Scientist: A nanobody has to grip a plasmid stabilisation system protein from Avibacterium at a site that mixes exposed hydrophobic side chains with lysines, acids and glutamines. How does it cover the greasy parts while satisfying the polar ones?

The target sequence is: MPAKKLEVTLPAIRQLDEILSSVSDYTGSLKSSEKLNSELQKVFQRIAFLPKIGKKRDDETRELFCRHYRIVYREYDDRVEIITVIHSRRKYPLLSS

The starting nanobody is: DVQLVESGGGLVQAGGSLRVSCAASGRTTSILATGWFRQAPGKEREFVAAIDHGFGNTYYADSVKGRFTISRDSAKNTVYLQMNSLKPEDTAVYYCAAAVSFGPDEVSLPEEYAYWGQGTQVTVSS

Predicted complex (target, then binder):
């Protein structure tokens, strides 16, 4: 099975930036936020290789967790798209505002 | 936005070694892969090497396999290209590039890279 092309949406990138900044601020360490980002990037590539690894949701997306973070993605014929990365305590789908 | 700055170019004798660096700043979390390309005068830009930012898989043009090694220090947001056994035909401006989408089959295509550095000159004398 060939790996699908990996894409990350702008909302997901924004959420990643917020998460990594928060981790850096709390720990006082760029090392901790870099380690989290590295683990997330590995999970994204695993999703591209095995798109059906995540639990199917009602809305044609799938989800899985990395540490305490929910990753929501959608599989297309030629690619996977990471659409959300949020702390597992937050509700999903996210409220509009 | 992502900014890329290459450094480490210079003049080296054939058979020698050189390491070039690509430092990334800005929204670096959006980068899924980093590639090195080179362009000699009068020629098209050609793929040299790439590394993904997940598992760190590496990709090389046939012309550099066994001689060049790409690596990444994620803590410093820096990608390196170690160039050994240099030949005069390796003379070029070396560009680093960052991709915000990633497919292993497209990693050698310049159009798959959204951000580009200004380049660093590598000259290999005989």
């Amino acid at each position: 099975m060939p790996a699908k092309k990996l894409e990350v949406t702008l909302p997901a990138i924004r959420q990643l930036d917020e998460i990594l900044s928060s981790v850096s601020d709390y720990t006082g360490s760029l090392k901790s936020s870099e380690k989290l980002n590295s683990e997330l990037q590995k999970v994204f590539q695993r999703i591209a290789f095995l798109p059906k690894i995540g639990k199917k949701r009602d809305d044609e997306t799938r989800e899985l967790f990395c540490r305490h973070y929910r990753i929501v993605y959608r599989e297309y014929d030629d690619r996977v798209e990471i659409i959300t990365v949020i702390h597992s305590r937050r509700k999903y789908p996210l409220l509009s505002s | 936005d992502v900014q890329l700055v290459e450094s480490g170019g210079g003049l080296v004798q054939a058979g020698g070694s050189l390491r070039v660096s690509c430092a990334a700043s800005g929204r670096t979390t959006s980068i899924l892969a980093t590639g090195w390309f080179r362009q000699a005068p009068g020629k098209e830009r050609e793929f040299v090497a790439a590394i993904d930012h997940g598992f760190g898989n590496t990709y090389y043009a046939d012309s550099v396999k066994g001689r060049f090694t790409i690596s990444r220090d994620s803590a410093k947001n820096t990608v390196y290209l170690q160039m050994n056994s240099l030949k005069p035909e390796d003379t070029a401006v070396y560009y680093c590039a960052a991709a915000v989408s990633f497919g292993p089959d497209e990693v050698s295509l310049p159009e798959e890279y959204a951000y580009w550095g200004q380049g660093t000159q590598v000259t290999v004398s005989s």

Colleague: All the structures and binding effects here are computed, not measured. Numbering runs sequentially along each chain, without an antibody scheme.

In CDR1, Arg27 and Ser30 rest on target Ile13, and Arg27 pairs with target Asp17. Thr29 hydrogen-bonds to target Asp17 and Gln41, while Leu32 covers target Leu6 and Val8. In CDR2, Asp52 hydrogen-bonds to target Gln45, and Phe55 lies against target Lys42 and Gln45. In CDR3, Phe102 bonds backbone to backbone with target Leu6, and Glu112 pairs with target Lys5. This design is the first incumbent, the one to beat.

Scientist: My budget only covers mutants that improve binding. Does glutamate in place of Arg27, with isoleucine in place of Leu32, qualify?

Colleague: No; predicted binding drops sharply. No reliable pose emerges. Glutamate may be repelled by target Asp17, arginine's former partner, though isoleucine could also fit poorly.

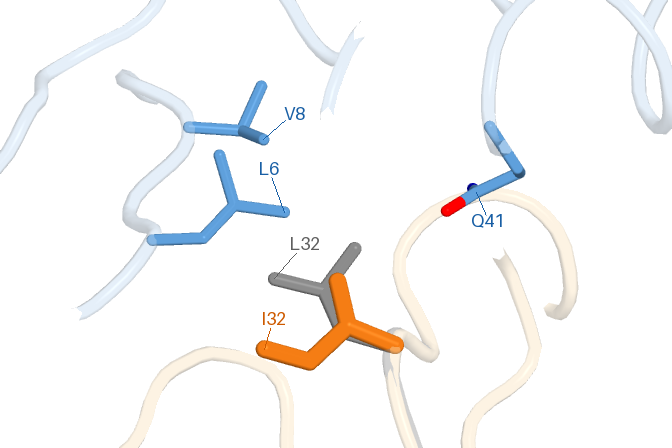
Isoleucine in place of Leu32, overlaid on the incumbent's pose near target Leu6, Val8 and Gln41, with the old side chain gray, the new orange and the target blue. In every panel, a dashed line is a polar contact in that particular model; the text goes by what most predictions agree on, which may be fewer bonds.

Scientist: Which binds more tightly, the incumbent or a mutant with tryptophan in place of Phe102 and tyrosine in place of Gly103?

Colleague: The mutant, by prediction, so it becomes the incumbent. Trp102 keeps the backbone bond and spreads across target Ala3, Leu6, Gln45, Ala48 and Phe49. Tyr103 lies on target Lys4 and Lys5, where glycine only grazed Lys5. Binder Glu106 gains a salt bridge to that lysine, and Phe55 a backbone bond to target Gln45. Extra buried surface plausibly helps.

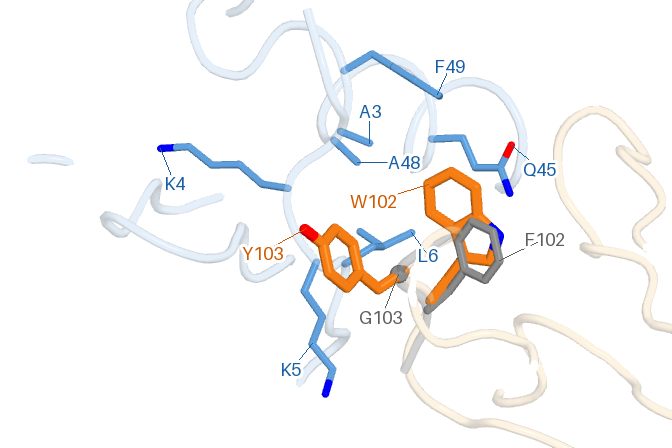
Tryptophan in place of Phe102 and tyrosine in place of Gly103, near target Lys4, Lys5, Leu6 and Phe49.

Scientist: Do phenylalanine in place of Trp102 and leucine in place of Tyr103 make a better or worse binder?

Colleague: A better one, as modelled, and both edits carry forward. Phe102 retains the backbone bond and touches target Gln45, while Leu103 and binder Ser101 settle against target Lys5. Tryptophan's broad coverage and Phe55's backbone bond disappear, so contacts alone don't explain the gain.

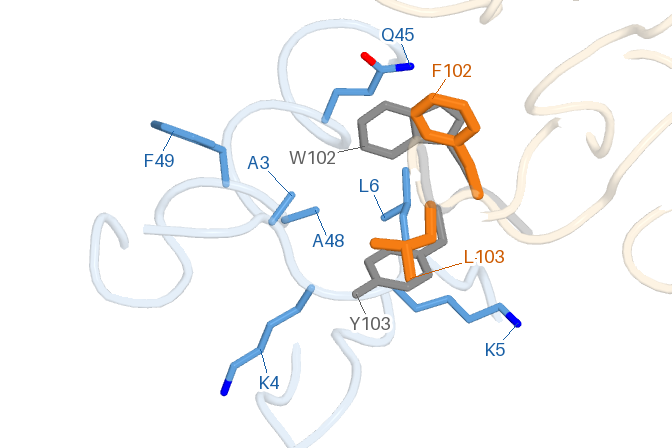
Phenylalanine in place of Trp102 and leucine in place of Tyr103, near target Lys5, Leu6 and Gln45.

Scientist: Is valine in place of Ser30, with valine in place of Phe102, worth funding?

Colleague: No; computed binding falls steeply. Val30 still meets target Ile13 and Val102 keeps the backbone bond, but trades target Gln45 for packing on Leu6. Binder Thr29 also loses its bond to target Gln41, suggesting the loops sit differently.

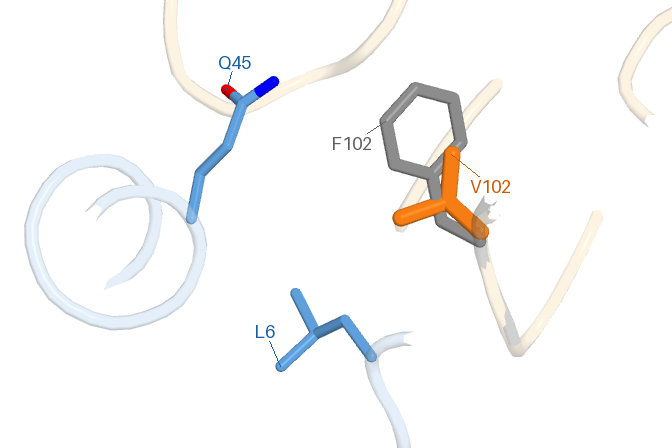
Valine in place of Phe102, near target Leu6 and Gln45.

Scientist: Compare the incumbent with isoleucine in place of Ser30 plus glutamate in place of Phe55. Which holds tighter?

Colleague: The incumbent, by a wide predicted margin. The mutant has no convincing pose. Glutamate might complement target Lys42, but it sacrifices the ring that lay along that side chain.

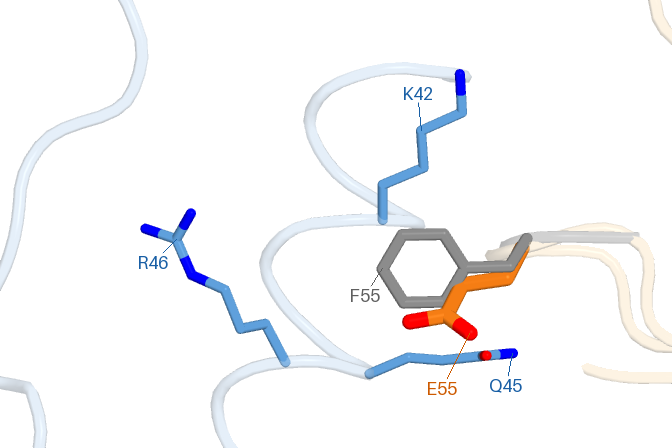
Glutamate in place of Phe55, overlaid near target Lys42, Gln45 and Arg46.

Scientist: Better or worse with serine in place of Leu32 and tryptophan in place of Phe102?

Colleague: Much worse in the prediction, with the placement uncertain. Tryptophan appeared in an earlier improvement, so suspicion falls on serine, probably too small and polar to cover target Leu6 and Val8.

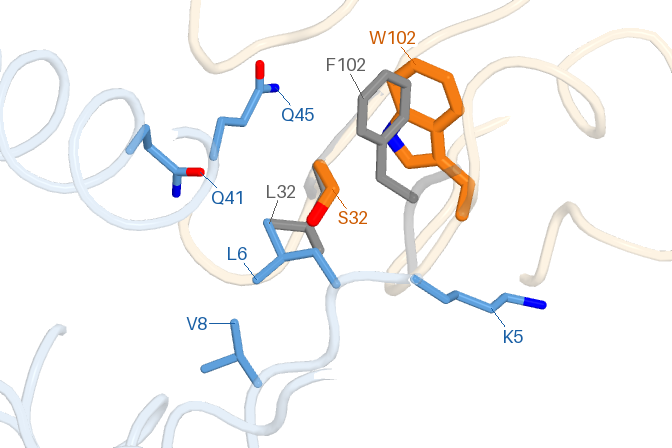
Serine in place of Leu32 and tryptophan in place of Phe102, overlaid near target Leu6, Val8 and Gln45.

Scientist: Would methionine in place of Phe55 and glycine in place of Ser101 earn a share of the budget?

Colleague: No; expected binding is far weaker. The pose is unresolved. Methionine lacks the flat face that met target Lys42 and Gln45, and glycine may loosen CDR3 beside target Lys5.

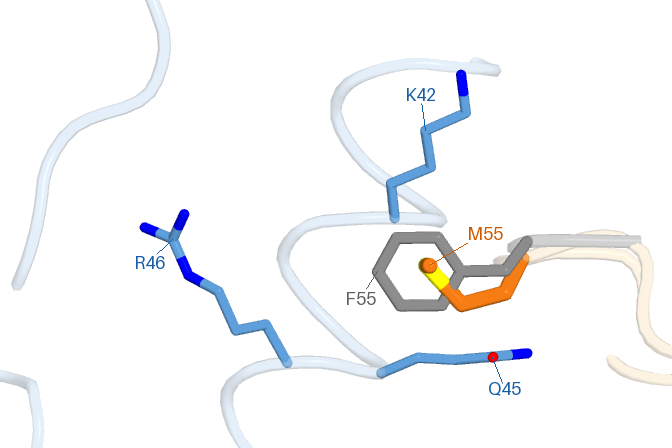
Methionine in place of Phe55, overlaid near target Lys42, Gln45 and Arg46.

Scientist: Which is tighter, the incumbent or aspartate in place of Ser30 with arginine in place of Leu103?

Colleague: The incumbent is predicted to be much tighter. The mutant finds no dependable pose. Both charges look awkward, an acid beside target Ile13 and a base beside target Lys5.

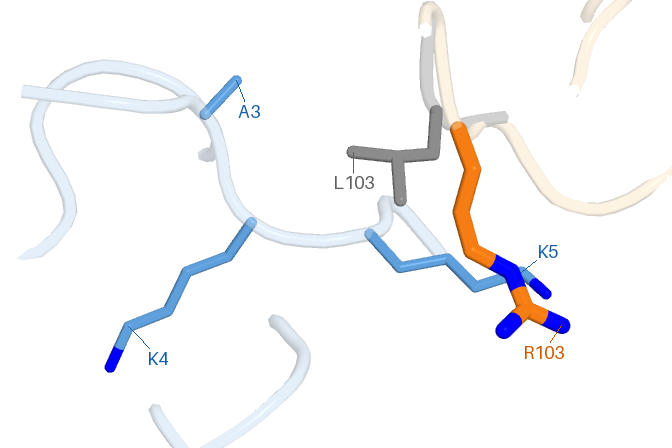
Arginine in place of Leu103, overlaid near target Ala3, Lys4 and Lys5.

Scientist: Do leucine in place of Phe55 and lysine in place of Leu103 help or hurt?

Colleague: They lower predicted binding. Leu55 preserves the contacts with target Lys42 and Gln45. Lys103 still touches target Lys5 and adds a hydrogen bond to target Ala3's backbone. Charge repulsion or the missing ring may outweigh that bond.

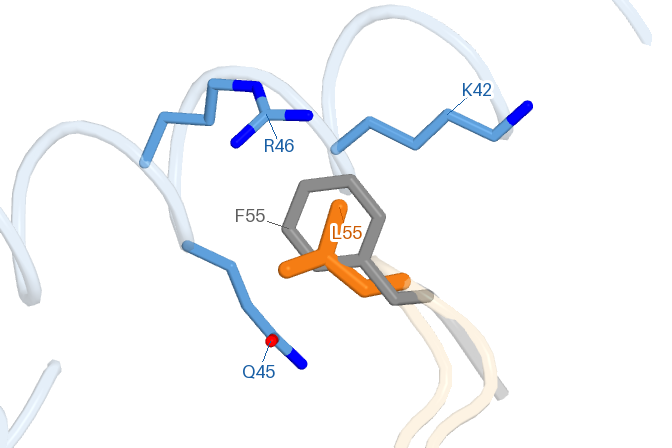
Leucine in place of Phe55, near target Lys42, Gln45 and Arg46.

Scientist: Does isoleucine in place of Phe55, with tyrosine in place of Phe102, make the cut?

Colleague: No; modelled binding drops heavily. Both phenylalanines met target Gln45, so one patch is altered from two sides. Without a trustworthy pose, the cause stays open.

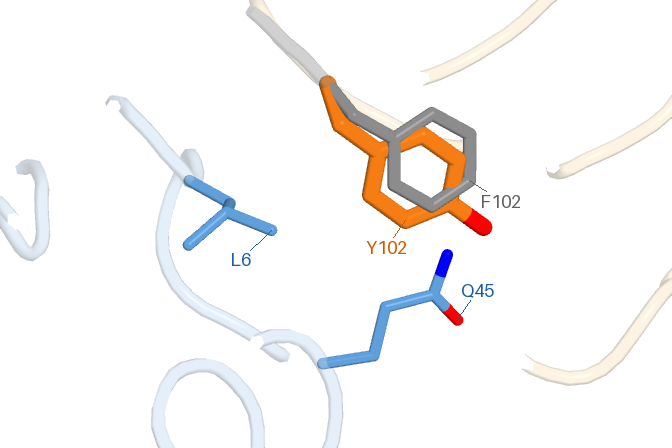
Tyrosine in place of Phe102, overlaid near target Leu6 and Gln45.

Scientist: Set tyrosine in place of Arg27 and tryptophan in place of Leu103 against the incumbent. Which wins?

Colleague: The incumbent, by a large computed margin. The mutant cannot be placed confidently. Tyrosine removes a positive charge near target Asp17, and tryptophan may be too bulky beside target Lys5.

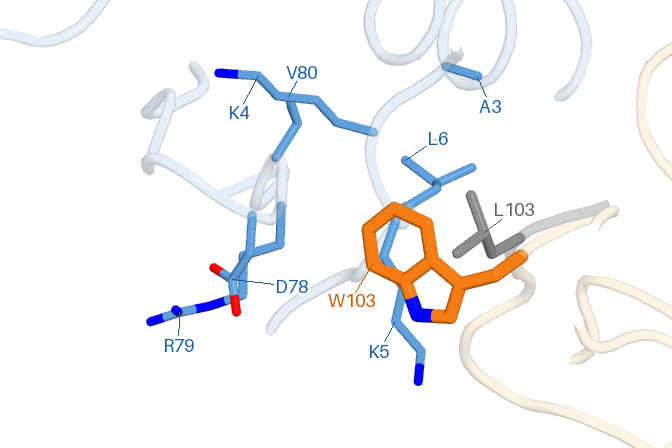
Tryptophan in place of Leu103, overlaid near target Lys4, Lys5 and Arg79.

Scientist: Is the binder better or worse with tyrosine in place of Leu32 and serine in place of Asp52?

Colleague: Far worse, by prediction, with no settled pose. Tyrosine may crowd target Leu6 and Val8, while the shorter serine may miss aspartate's bond to target Gln45.

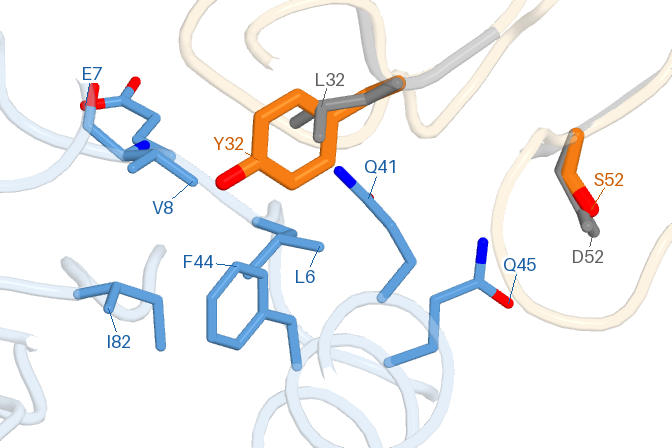
Tyrosine in place of Leu32 and serine in place of Asp52, overlaid near target Leu6, Val8 and Gln45.

Scientist: Should I pay for tyrosine in place of Arg27 with alanine in place of Ser101?

Colleague: No; predicted binding falls a long way. The pose is again unclear. Both Tyr27 mutants suffer, hinting that arginine suits the surface around target Ile13, though losing serine beside target Lys5 could contribute.

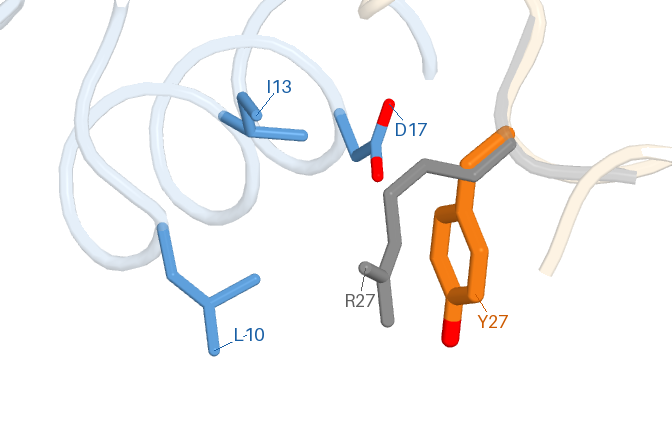
Tyrosine in place of Arg27, overlaid near target Leu10, Ile13 and Asp17.

Scientist: Which grips harder, the incumbent or isoleucine in place of Ser30 with serine in place of Leu103?

Colleague: The incumbent, and the predicted gap is large. The new residues still touch target Ile13 and Lys5 respectively, and binder Ile31 gains a backbone bond to target Gln41. The contacts don't explain the decline, though serine presumably buries less of the lysine.

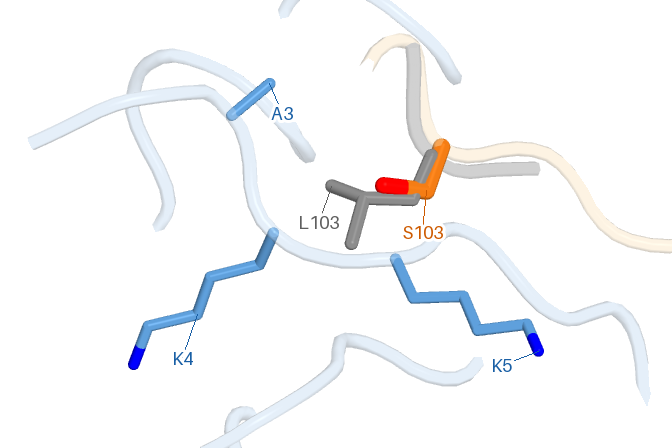
Serine in place of Leu103, near target Ala3, Lys4 and Lys5.

Scientist: Do phenylalanine in place of Ser30 and valine in place of Phe55 strengthen or weaken binding?

Colleague: They weaken it greatly in the model. Phe30 touches target Ile13, but binder Arg27 no longer does. Val55 keeps target Lys42 and gains a backbone bond to Gln45, yet neither it nor binder Phe102 packs against that glutamine. Added bulk may shift CDR1.

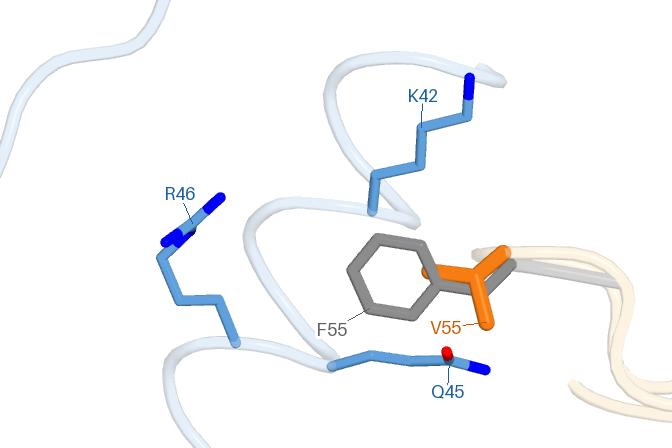
Valine in place of Phe55, near target Lys42, Gln45 and Arg46.

Scientist: Does isoleucine in place of Leu32, with glutamine in place of Glu106, qualify for funding?

Colleague: No; computed binding is much lower. Ile32 reaches target Leu6 but loses Val8, and neutral Gln106 gives up the salt bridge to target Lys5. Binder Thr29 also loses its bond to target Gln41. Shape and charge may both matter.

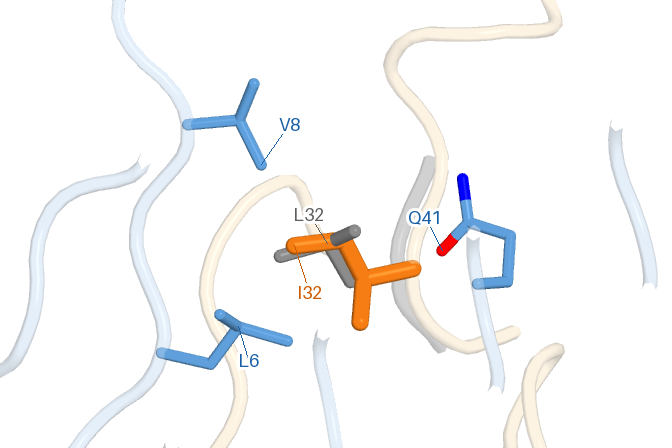
Isoleucine in place of Leu32, near target Leu6, Val8 and Gln41.

Scientist: Incumbent, or phenylalanine in place of Leu32 plus phenylalanine in place of Gly54: which binds better?

Colleague: The prediction strongly favors the incumbent. The mutant yields no credible pose. Glycine only brushed target Gln41, Lys42 and Gln45, but there may be little room for a ring there or over target Leu6 and Val8.

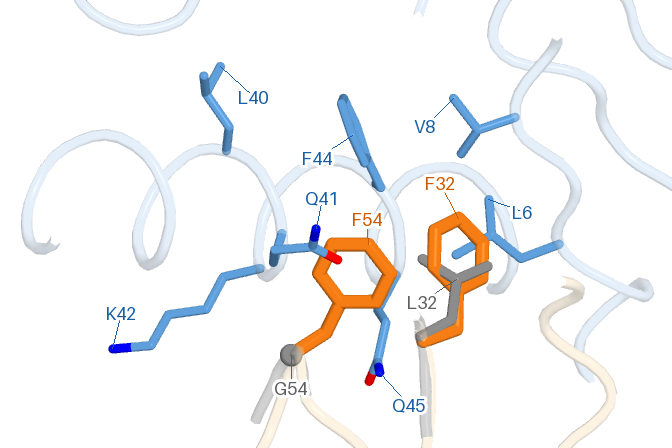
Phenylalanine in place of both Leu32 and Gly54, overlaid near target Leu6, Val8, Gln41 and Gln45.

Scientist: Better or worse with tyrosine in place of Leu32 and leucine in place of Phe102?

Colleague: Much worse, as predicted, and no firm pose forms. Both original residues met target Leu6, so the pair may disturb the packing and backbone bond together.

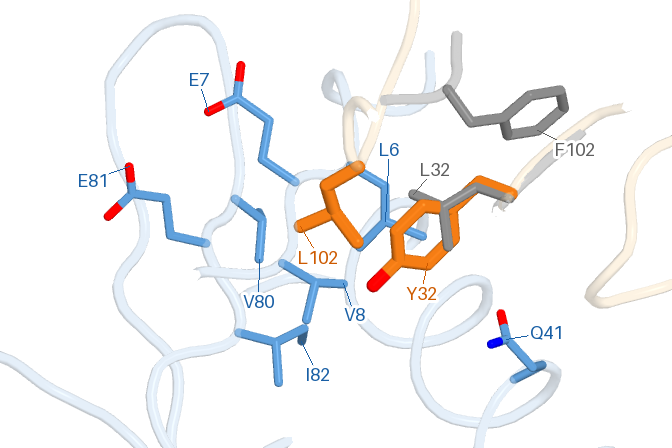
Tyrosine in place of Leu32 and leucine in place of Phe102, overlaid near target Leu6, Glu7 and Val8.

Scientist: Which design comes out best overall?

Colleague: The third mutant. Its only net edit is leucine in place of Gly103, which therefore accounts for its far better predicted binding than the start. Its modelled interface is confident and includes framework Ser74 bonding to target Glu34.

Its sequence is: DVQLVESGGGLVQAGGSLRVSCAASGRTTSILATGWFRQAPGKEREFVAAIDHGFGNTYYADSVKGRFTISRDSAKNTVYLQMNSLKPEDTAVYYCAAAVSFLPDEVSLPEEYAYWGQGTQVTVSS

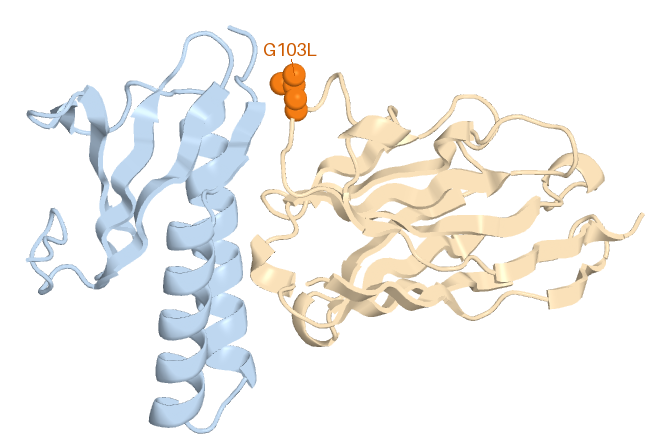
The final complex, target pale blue and binder pale orange, with the side chain that differs from the start as orange spheres.

Scientist: So what does this target want from a binder?

Colleague: The predictions favor surrounding target Lys5, with Leu103 against its hydrocarbon stem and Glu106 and Glu112 meeting its charge. They favor Phe102 bonded to target Leu6's backbone, Leu32 covering target Leu6 and Val8, and aromatic Phe55 with hydrogen-bonding Asp52 at target Gln45. Along the helices, they favor Arg27 and a small Ser30 at target Ile13, with Thr29 bonding to target Asp17 and Gln41.

Because the edits come in pairs, the cautions are tentative. On the binder, avoid positive charge at 103, larger residues at 30, reshaping Leu32, and removing the ring at 55.